# Study guide: a nanobody against a Schlafen AlbA-2 domain

The target is a Schlafen AlbA-2 domain-containing protein from unclassified Lachnospiraceae; the sequence shown may be one domain of it.

Target sequence: MIPIKIETLLEGRKVERNRIEYKEGFNPSEIVHTICGYANDIAGVDGGYLVIGVKTENGRPVLPPIGVPDELLDDIQLKIFQYCNKIEPRYIPKIEIVEYQGVNLVYLKCAAGDAGPYQAPVDVYSKKEAGKELDRTMKYWIRQHHLR

The site combines a loop at Glu24 to Asn27, a loop at Ile66 to Pro69, a helical face from Glu71 to Lys79, and a charged loop from Tyr125 to Lys132. Lys55 sits at one edge. The site therefore offers both greasy surface and charges of each sign.

The binder is a nanobody, a single antibody domain that binds mainly through three loops, CDR1 to CDR3. Its residues are numbered sequentially, not by an antibody scheme.

Starting binder: QVQLQESGGGTVQPGGSLKLSCSAAPEYYRDFNSFGWFRQAPGQEREFVAGILLYSRKTYYADSVKGRFTISRDNAMNAVYLQMNSVKAEDTAVYYCAASLDNAEEFPEEDFDYWGQGTQVTVSS

In the starting model, binder Tyr55 (CDR2) lies over target Phe26, Leu72, Ile76 and Lys79, while binder Asn103 (CDR3) holds the Phe26 loop. Everything here is computed: the structures are models, and each verdict rests on a structure prediction model's view of the interface, not on a laboratory measurement.

Each candidate is compared with the parent, meaning the best design so far. A candidate that is predicted to do better becomes the next parent.

## 1. p.Asp102Pro in CDR3

Give me a call on p.Asp102Pro: keep, cut, or indifferent?

Cut; predicted binding worsens by a large margin, and the parent stays. Asp102 hydrogen-bonds to target Tyr125. Pro102 has no reliably modelled position. A likely reason is that proline's side chain cannot form hydrogen bonds, so the link to Tyr125 has no replacement.

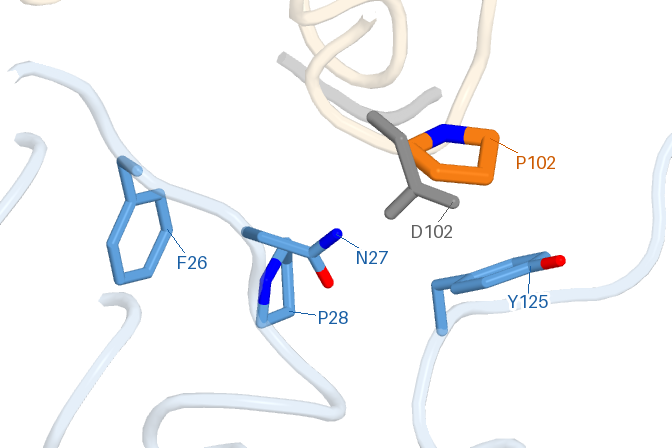
Close-up of p.Asp102Pro, with the old side chain gray, the new one orange, and target residues Phe26, Asn27, Pro28 and Tyr125 blue. The close-ups each come from a single predicted structure, whose polar contacts are dashed; some don't hold up in repeat predictions, and the text doesn't count them.

## 2. p.Asn33Val/p.Asn103Phe in CDR1 and CDR3

Assume p.Asn33Val/p.Asn103Phe were introduced. Is binding to the target predicted to drop?

Yes, it is predicted to drop sharply, so the parent is unchanged. Asn33 rests against target Phe26. Asn103 touches Gly25 and Phe26, its side chain hydrogen-bonds to the backbone of Phe26, and its own backbone hydrogen-bonds to Asn27. Neither new residue is placed with confidence. Both edits swap a polar side chain for a greasy one, which plausibly costs hydrogen bonding, but the pair cannot be separated.

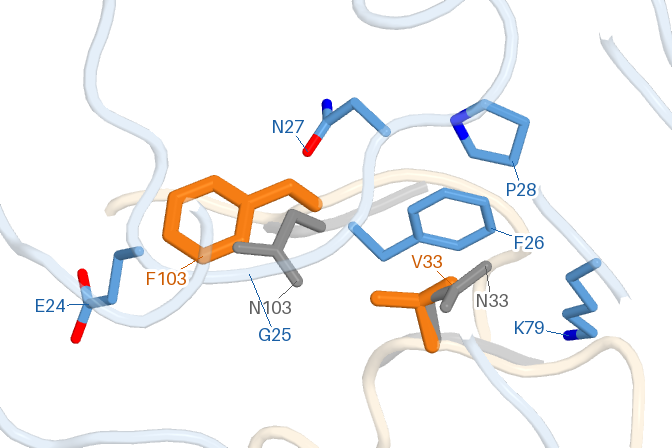
Close-up of p.Asn33Val/p.Asn103Phe laid onto the earlier design's pose, with target residues including Glu24, Gly25, Phe26 and Asn27.

## 3. p.Leu54Val/p.Asn103Asp in CDR2 and CDR3

Characterise the effect of p.Leu54Val/p.Asn103Asp on binding to the target.

Unfavourable: binding is predicted to suffer, and the parent holds. Leu54 covers target Leu72, whereas Val54 makes only slight contact with it. Asp103 keeps both hydrogen bonds but loses the packing on Gly25 and Phe26. Elsewhere, binder Arg30 loses its salt bridge with target Asp75, and binder Tyr60 its hydrogen bond to Glu24, though binder Lys58 gains a salt bridge with Glu24. Valine's smaller size may explain the weaker cover at Leu72; the edits' separate shares are unknown.

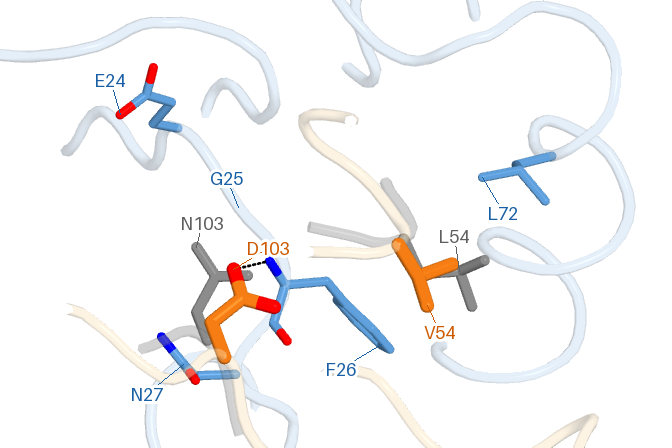
Close-up of p.Leu54Val/p.Asn103Asp, with target residues Glu24, Gly25, Phe26, Asn27 and Leu72.

## 4. p.Ser56Glu in CDR2

Give me a call on p.Ser56Glu: keep, cut, or indifferent?

Cut; binding is predicted to be much worse, and the parent stays. Ser56 lightly touches target Glu24, Ile66, Gly67 and Pro69. Glu56 has no dependable position in the model. The likely problem is bulk where a small side chain fits.

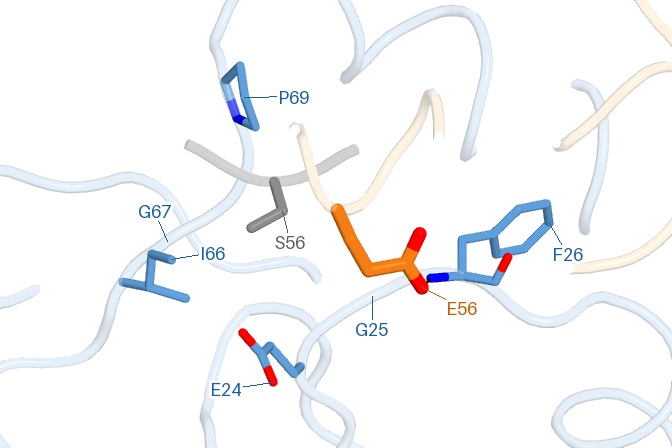
Close-up of p.Ser56Glu, with target residues Glu24, Gly25, Phe26, Ile66, Gly67 and Pro69.

## 5. p.Ser56Ile in CDR2

Assume p.Ser56Ile were introduced. Is binding to the target predicted to drop?

Yes, a plain drop is predicted, and the parent remains. The same light contacts of Ser56 are at stake, and Ile56 is not confidently placed either. Isoleucine carries no charge, so repulsion from Glu24 cannot be the explanation here; its larger size may be.

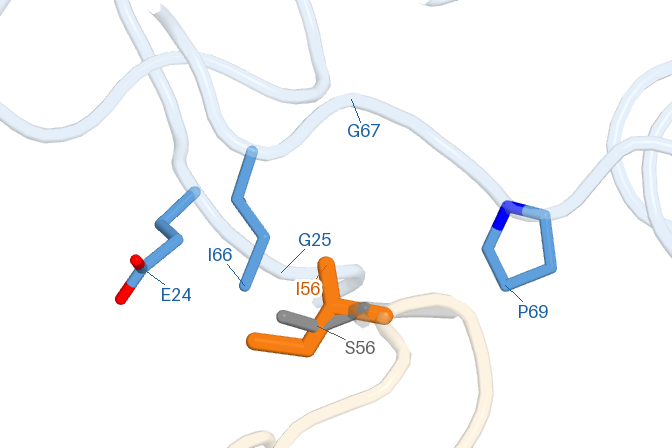
Close-up of p.Ser56Ile, with target residues Glu24, Gly25, Ile66, Gly67 and Pro69.

## 6. p.Asn103Ile in CDR3

Characterise the effect of p.Asn103Ile on binding to the target.

Strongly unfavourable, according to the prediction; the parent is retained. Asn103 packs against target Gly25 and Phe26 and hydrogen-bonds with the loop there, while Ile103 has no trustworthy placement. Isoleucine's side chain cannot replace the hydrogen bond to the backbone of Phe26, which probably contributes to the loss.

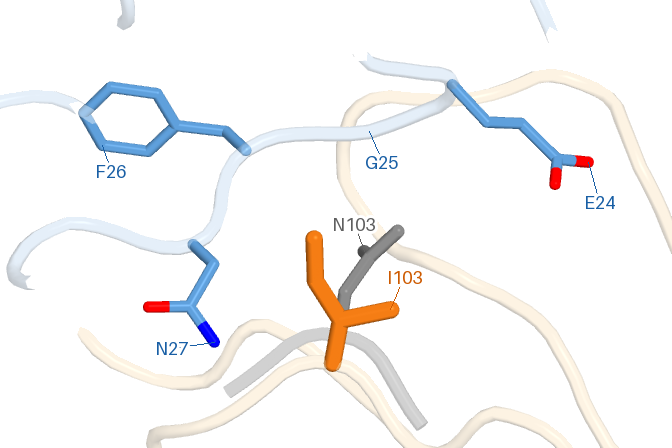
Close-up of p.Asn103Ile, with target residues Glu24, Gly25, Phe26 and Asn27.

## 7. p.Tyr55Ser in CDR2

Give me a call on p.Tyr55Ser: keep, cut, or indifferent?

Cut; a large loss of binding is predicted, and the parent stands. Tyr55 covers target Phe26, Leu72, Ile76 and Lys79, and hydrogen-bonds to Asp75 and Lys79. Ser55 is not placed with confidence. Serine is polar but small and has no ring, so it probably cannot cover this greasy patch.

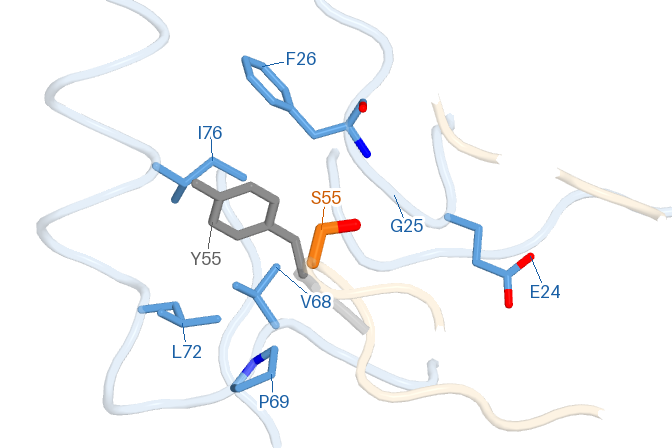
Close-up of p.Tyr55Ser laid onto the earlier design's pose, with target residues including Phe26, Val68, Leu72 and Ile76.

## 8. p.Lys58Ser in CDR2

Assume p.Lys58Ser were introduced. Is binding to the target predicted to drop?

No, it is predicted to rise, and this candidate becomes the parent. Lys58 sits near target Lys55, positive beside positive. Ser58 instead hydrogen-bonds to Glu24 and Lys55. There are costs: binder Asp113 loses its salt bridge with target Lys132, and Asn103 its hydrogen bond to the backbone of Phe26. Relief from like-charge repulsion is the likely benefit.

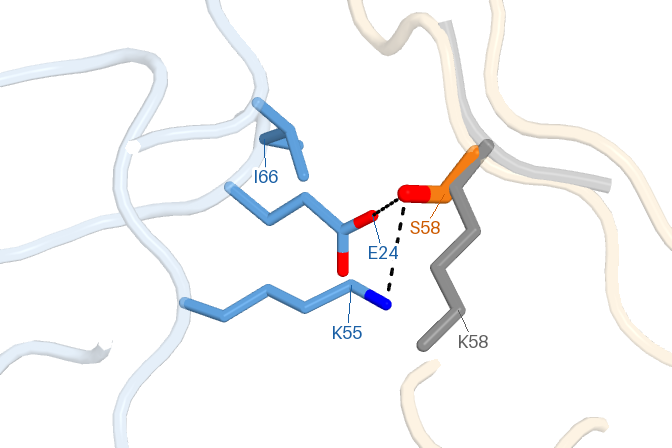
Close-up of p.Lys58Ser, with target residues Glu24, Lys55 and Ile66.

## 9. p.Asn103His in CDR3

Characterise the effect of p.Asn103His on binding to the target.

Unfavourable: binding is predicted to weaken, and the parent stays. Asn103 packs on target Gly25 and Phe26, with a backbone hydrogen bond to Asn27. His103 packs on Asn27 alone. The lost contact with Phe26 may matter, even though histidine is itself aromatic.

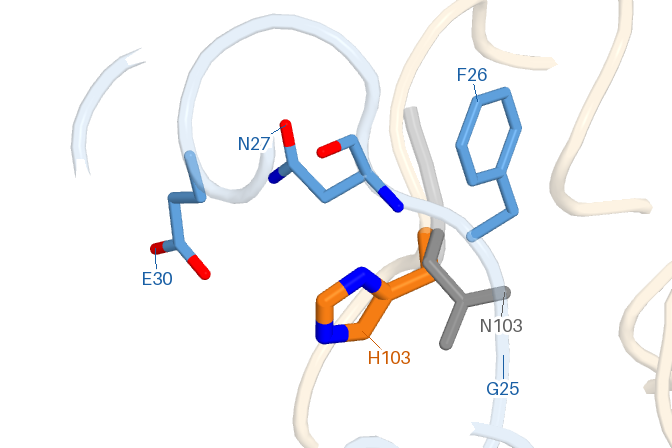
Close-up of p.Asn103His, with target residues Gly25, Phe26, Asn27 and Glu30.

## 10. p.Tyr60Ser in CDR2

Give me a call on p.Tyr60Ser: keep, cut, or indifferent?

Cut; predicted binding worsens, and the parent is unchanged. Tyr60 hydrogen-bonds to target Glu24, while Ser60 has no stable contact with the target. In CDR3, Asp102 also loses its packing on Tyr125, and Asn103 its packing on Phe26. Serine can form hydrogen bonds, so its shorter reach is the likelier fault.

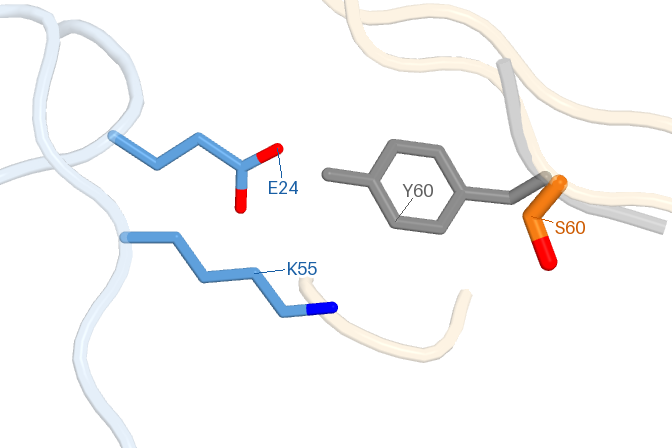
Close-up of p.Tyr60Ser, with target residues Glu24 and Lys55.

## 11. p.Leu53Tyr in CDR2

Assume p.Leu53Tyr were introduced. Is binding to the target predicted to drop?

No, the prediction is a rise, and this candidate is the new parent. Leu53 and Tyr53 both pack on target Glu24, so the direct contact does not explain the gain. Nearby, binder Arg57 gains a backbone-to-backbone hydrogen bond with Gly67 and packing on Val68, while Ser58 loses its hydrogen bond to Glu24. The improvement may come through these neighbours.

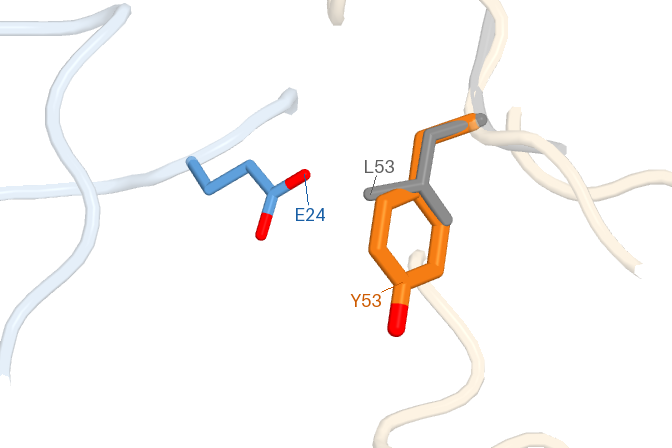
Close-up of p.Leu53Tyr, with target residue Glu24.

## 12. p.Leu101Lys in CDR3

Characterise the effect of p.Leu101Lys on binding to the target.

Unfavourable: binding is predicted to suffer, and the parent is kept. Leu101 packs on target Tyr125, and so does Lys101. The one recorded loss is elsewhere, where binder Tyr60 gives up a hydrogen bond to Lys55. These contacts do not clearly explain the result.

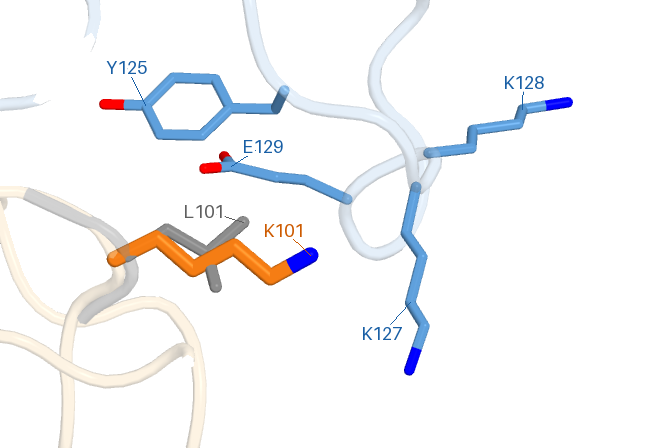
Close-up of p.Leu101Lys, with target residues Tyr125, Lys127, Lys128 and Glu129.

## 13. p.Arg30Lys/p.Ser56Arg in CDR1 and CDR2

Give me a call on p.Arg30Lys/p.Ser56Arg: keep, cut, or indifferent?

Cut; binding is predicted to fall heavily, and the parent stays. Arg30 packs on target Leu72, forms a salt bridge with Asp75, and makes a backbone hydrogen bond to Lys79. Ser56 hydrogen-bonds to Glu24 and packs on it. Neither replacement is confidently placed. Bulk at position 56 is a plausible cause, as with the other large residues tried there, but the pair does not isolate it.

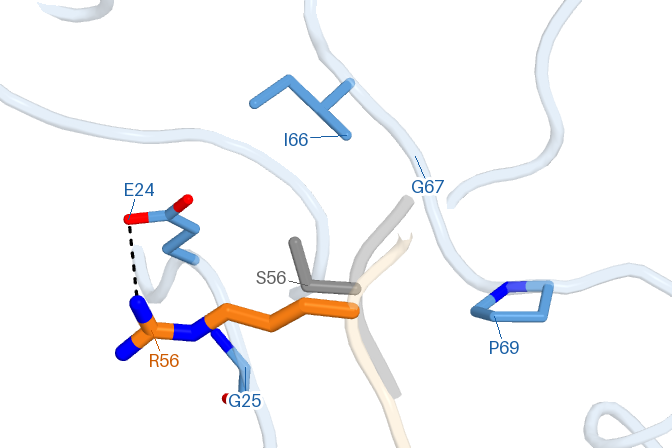
Close-up of p.Ser56Arg, with target residues Glu24, Gly25, Ile66, Gly67 and Pro69.

## 14. p.Arg30Leu/p.Asn103His in CDR1 and CDR3

Assume p.Arg30Leu/p.Asn103His were introduced. Is binding to the target predicted to drop?

No, it is predicted to rise, and the candidate becomes the parent. Leu30 only grazes target Leu72, Asp75 and Lys79, so Arg30's salt bridge with Asp75 is gone. His103 packs on Glu24 and Phe26, replacing Asn103's broader packing and its hydrogen bond to the backbone of Glu24. Binder Asp31 gains a salt bridge with Lys79, while Tyr55 loses its hydrogen bond to Asp75. That new charge pairing may help. His103 alone did worse in an earlier parent, so the gain belongs to the combination.

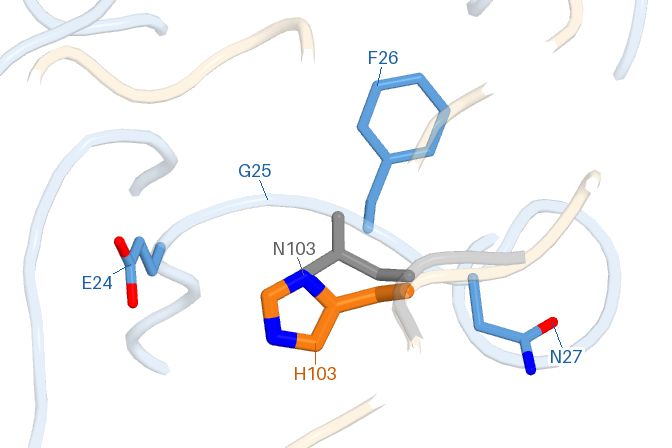
Close-up of p.Asn103His, with target residues Glu24, Gly25, Phe26 and Asn27.

## 15. p.Tyr55Asp/p.Tyr60Met in CDR2

Characterise the effect of p.Tyr55Asp/p.Tyr60Met on binding to the target.

Strongly unfavourable, by prediction; the parent holds. Tyr55 packs on target Phe26, Val68, Leu72 and Ile76. Tyr60 packs on Glu24 and Lys55 and hydrogen-bonds to both. Neither new side chain has a reliable position. A charged aspartate is probably a poor match for the greasy patch under position 55, though the shares of the two edits remain unknown.

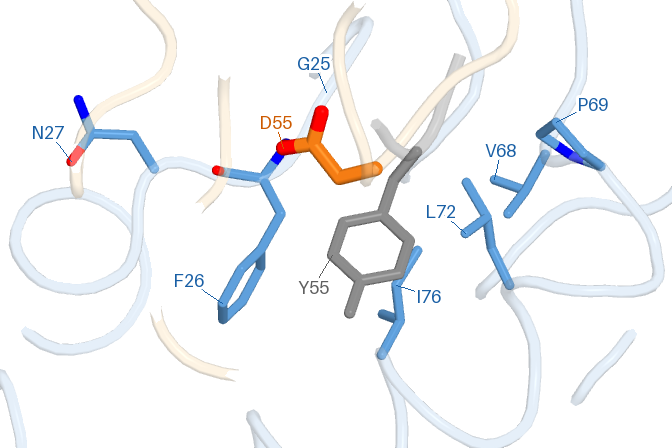
Close-up of p.Tyr55Asp, with target residues including Phe26, Val68, Leu72 and Ile76.

## 16. p.Ser58Lys in CDR2

Give me a call on p.Ser58Lys: keep, cut, or indifferent?

Cut; binding is predicted to be far worse, and the parent remains. This edit restores the starting residue. Ser58 hydrogen-bonds to target Lys55, whereas Lys58 packs on Ile66. Binder Ser56 loses its hydrogen bond to and packing on Glu24, and Tyr55 its packing on Val68. Placing a positive charge near Lys55 again is the likely drawback.

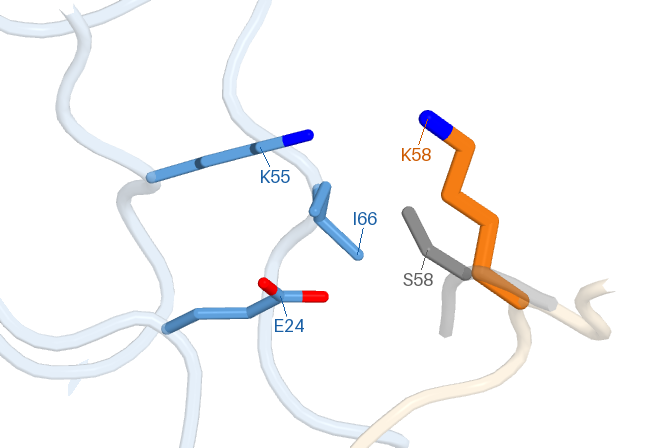
Close-up of p.Ser58Lys, with target residues Glu24, Lys55 and Ile66.

## 17. p.Leu54Tyr/p.Arg57Gln in CDR2

Assume p.Leu54Tyr/p.Arg57Gln were introduced. Is binding to the target predicted to drop?

Yes, it is predicted to drop, and the parent stands. Tyr54 still packs on target Leu72. Arg57 packs on Ile66, Gly67, Val68 and Pro69, with a backbone-to-backbone hydrogen bond to Gly67; Gln57 keeps only Pro69. Tyr55 gains hydrogen bonds to Asp75 and Lys79, but Asp31 loses its salt bridge with Lys79. Glutamine's shorter side chain may cover less surface, though the two edits are not separated.

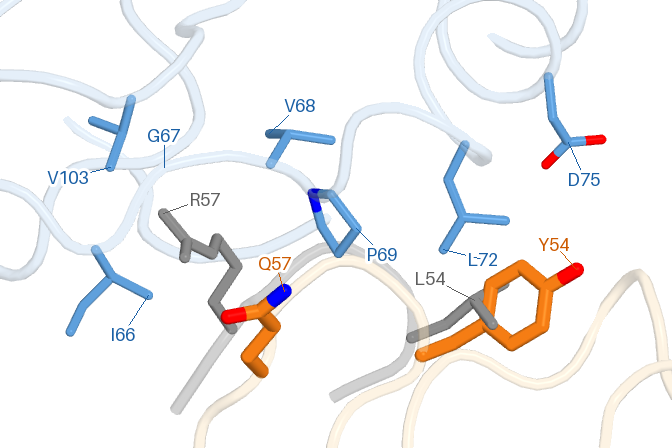
Close-up of p.Leu54Tyr/p.Arg57Gln, with target residues including Ile66, Gly67, Val68, Pro69 and Leu72.

## The best design and what this target wants

The best design overall is the candidate from question 14. It carries p.Arg30Leu, p.Leu53Tyr, p.Lys58Ser and p.Asn103His, and is predicted to bind far better than the start.

Final binder: QVQLQESGGGTVQPGGSLKLSCSAAPEYYLDFNSFGWFRQAPGQEREFVAGIYLYSRSTYYADSVKGRFTISRDNAMNAVYLQMNSVKAEDTAVYYCAASLDHAEEFPEEDFDYWGQGTQVTVSS

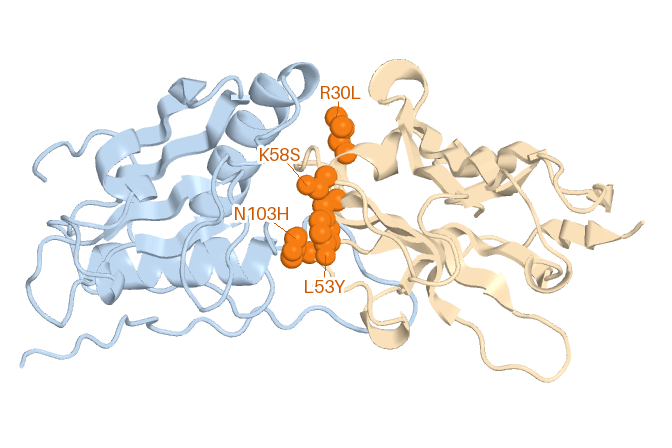
The whole final complex, with the target pale blue, the binder pale orange, and the side chains that differ from the start as orange spheres.

The predictions favor a CDR2-centred interface. Position 55 wants a large aromatic: Tyr55 covers Phe26, Val68, Leu72 and Ile76, and neither serine nor, in a pair, aspartate replaces it. Tyrosine is also favored at 60, beside Glu24 and Lys55, and at 53, although the reason at 53 is less clear. Position 56 should stay small, since glutamate, isoleucine and, in a pair, arginine all do worse.

Position 58 wants a small polar residue; lysine near target Lys55 is disfavored in both directions of the swap. Leu54 and Arg57 are best left alone, though the evidence comes only from paired edits.

In CDR3, the predictions favor keeping Asp102 for Tyr125 and avoiding proline there, and keeping Leu101 over lysine. Position 103, against the Phe26 loop, disfavors isoleucine and, in a pair, phenylalanine. Histidine there is favored only together with Leu30, so those two are best treated as a unit.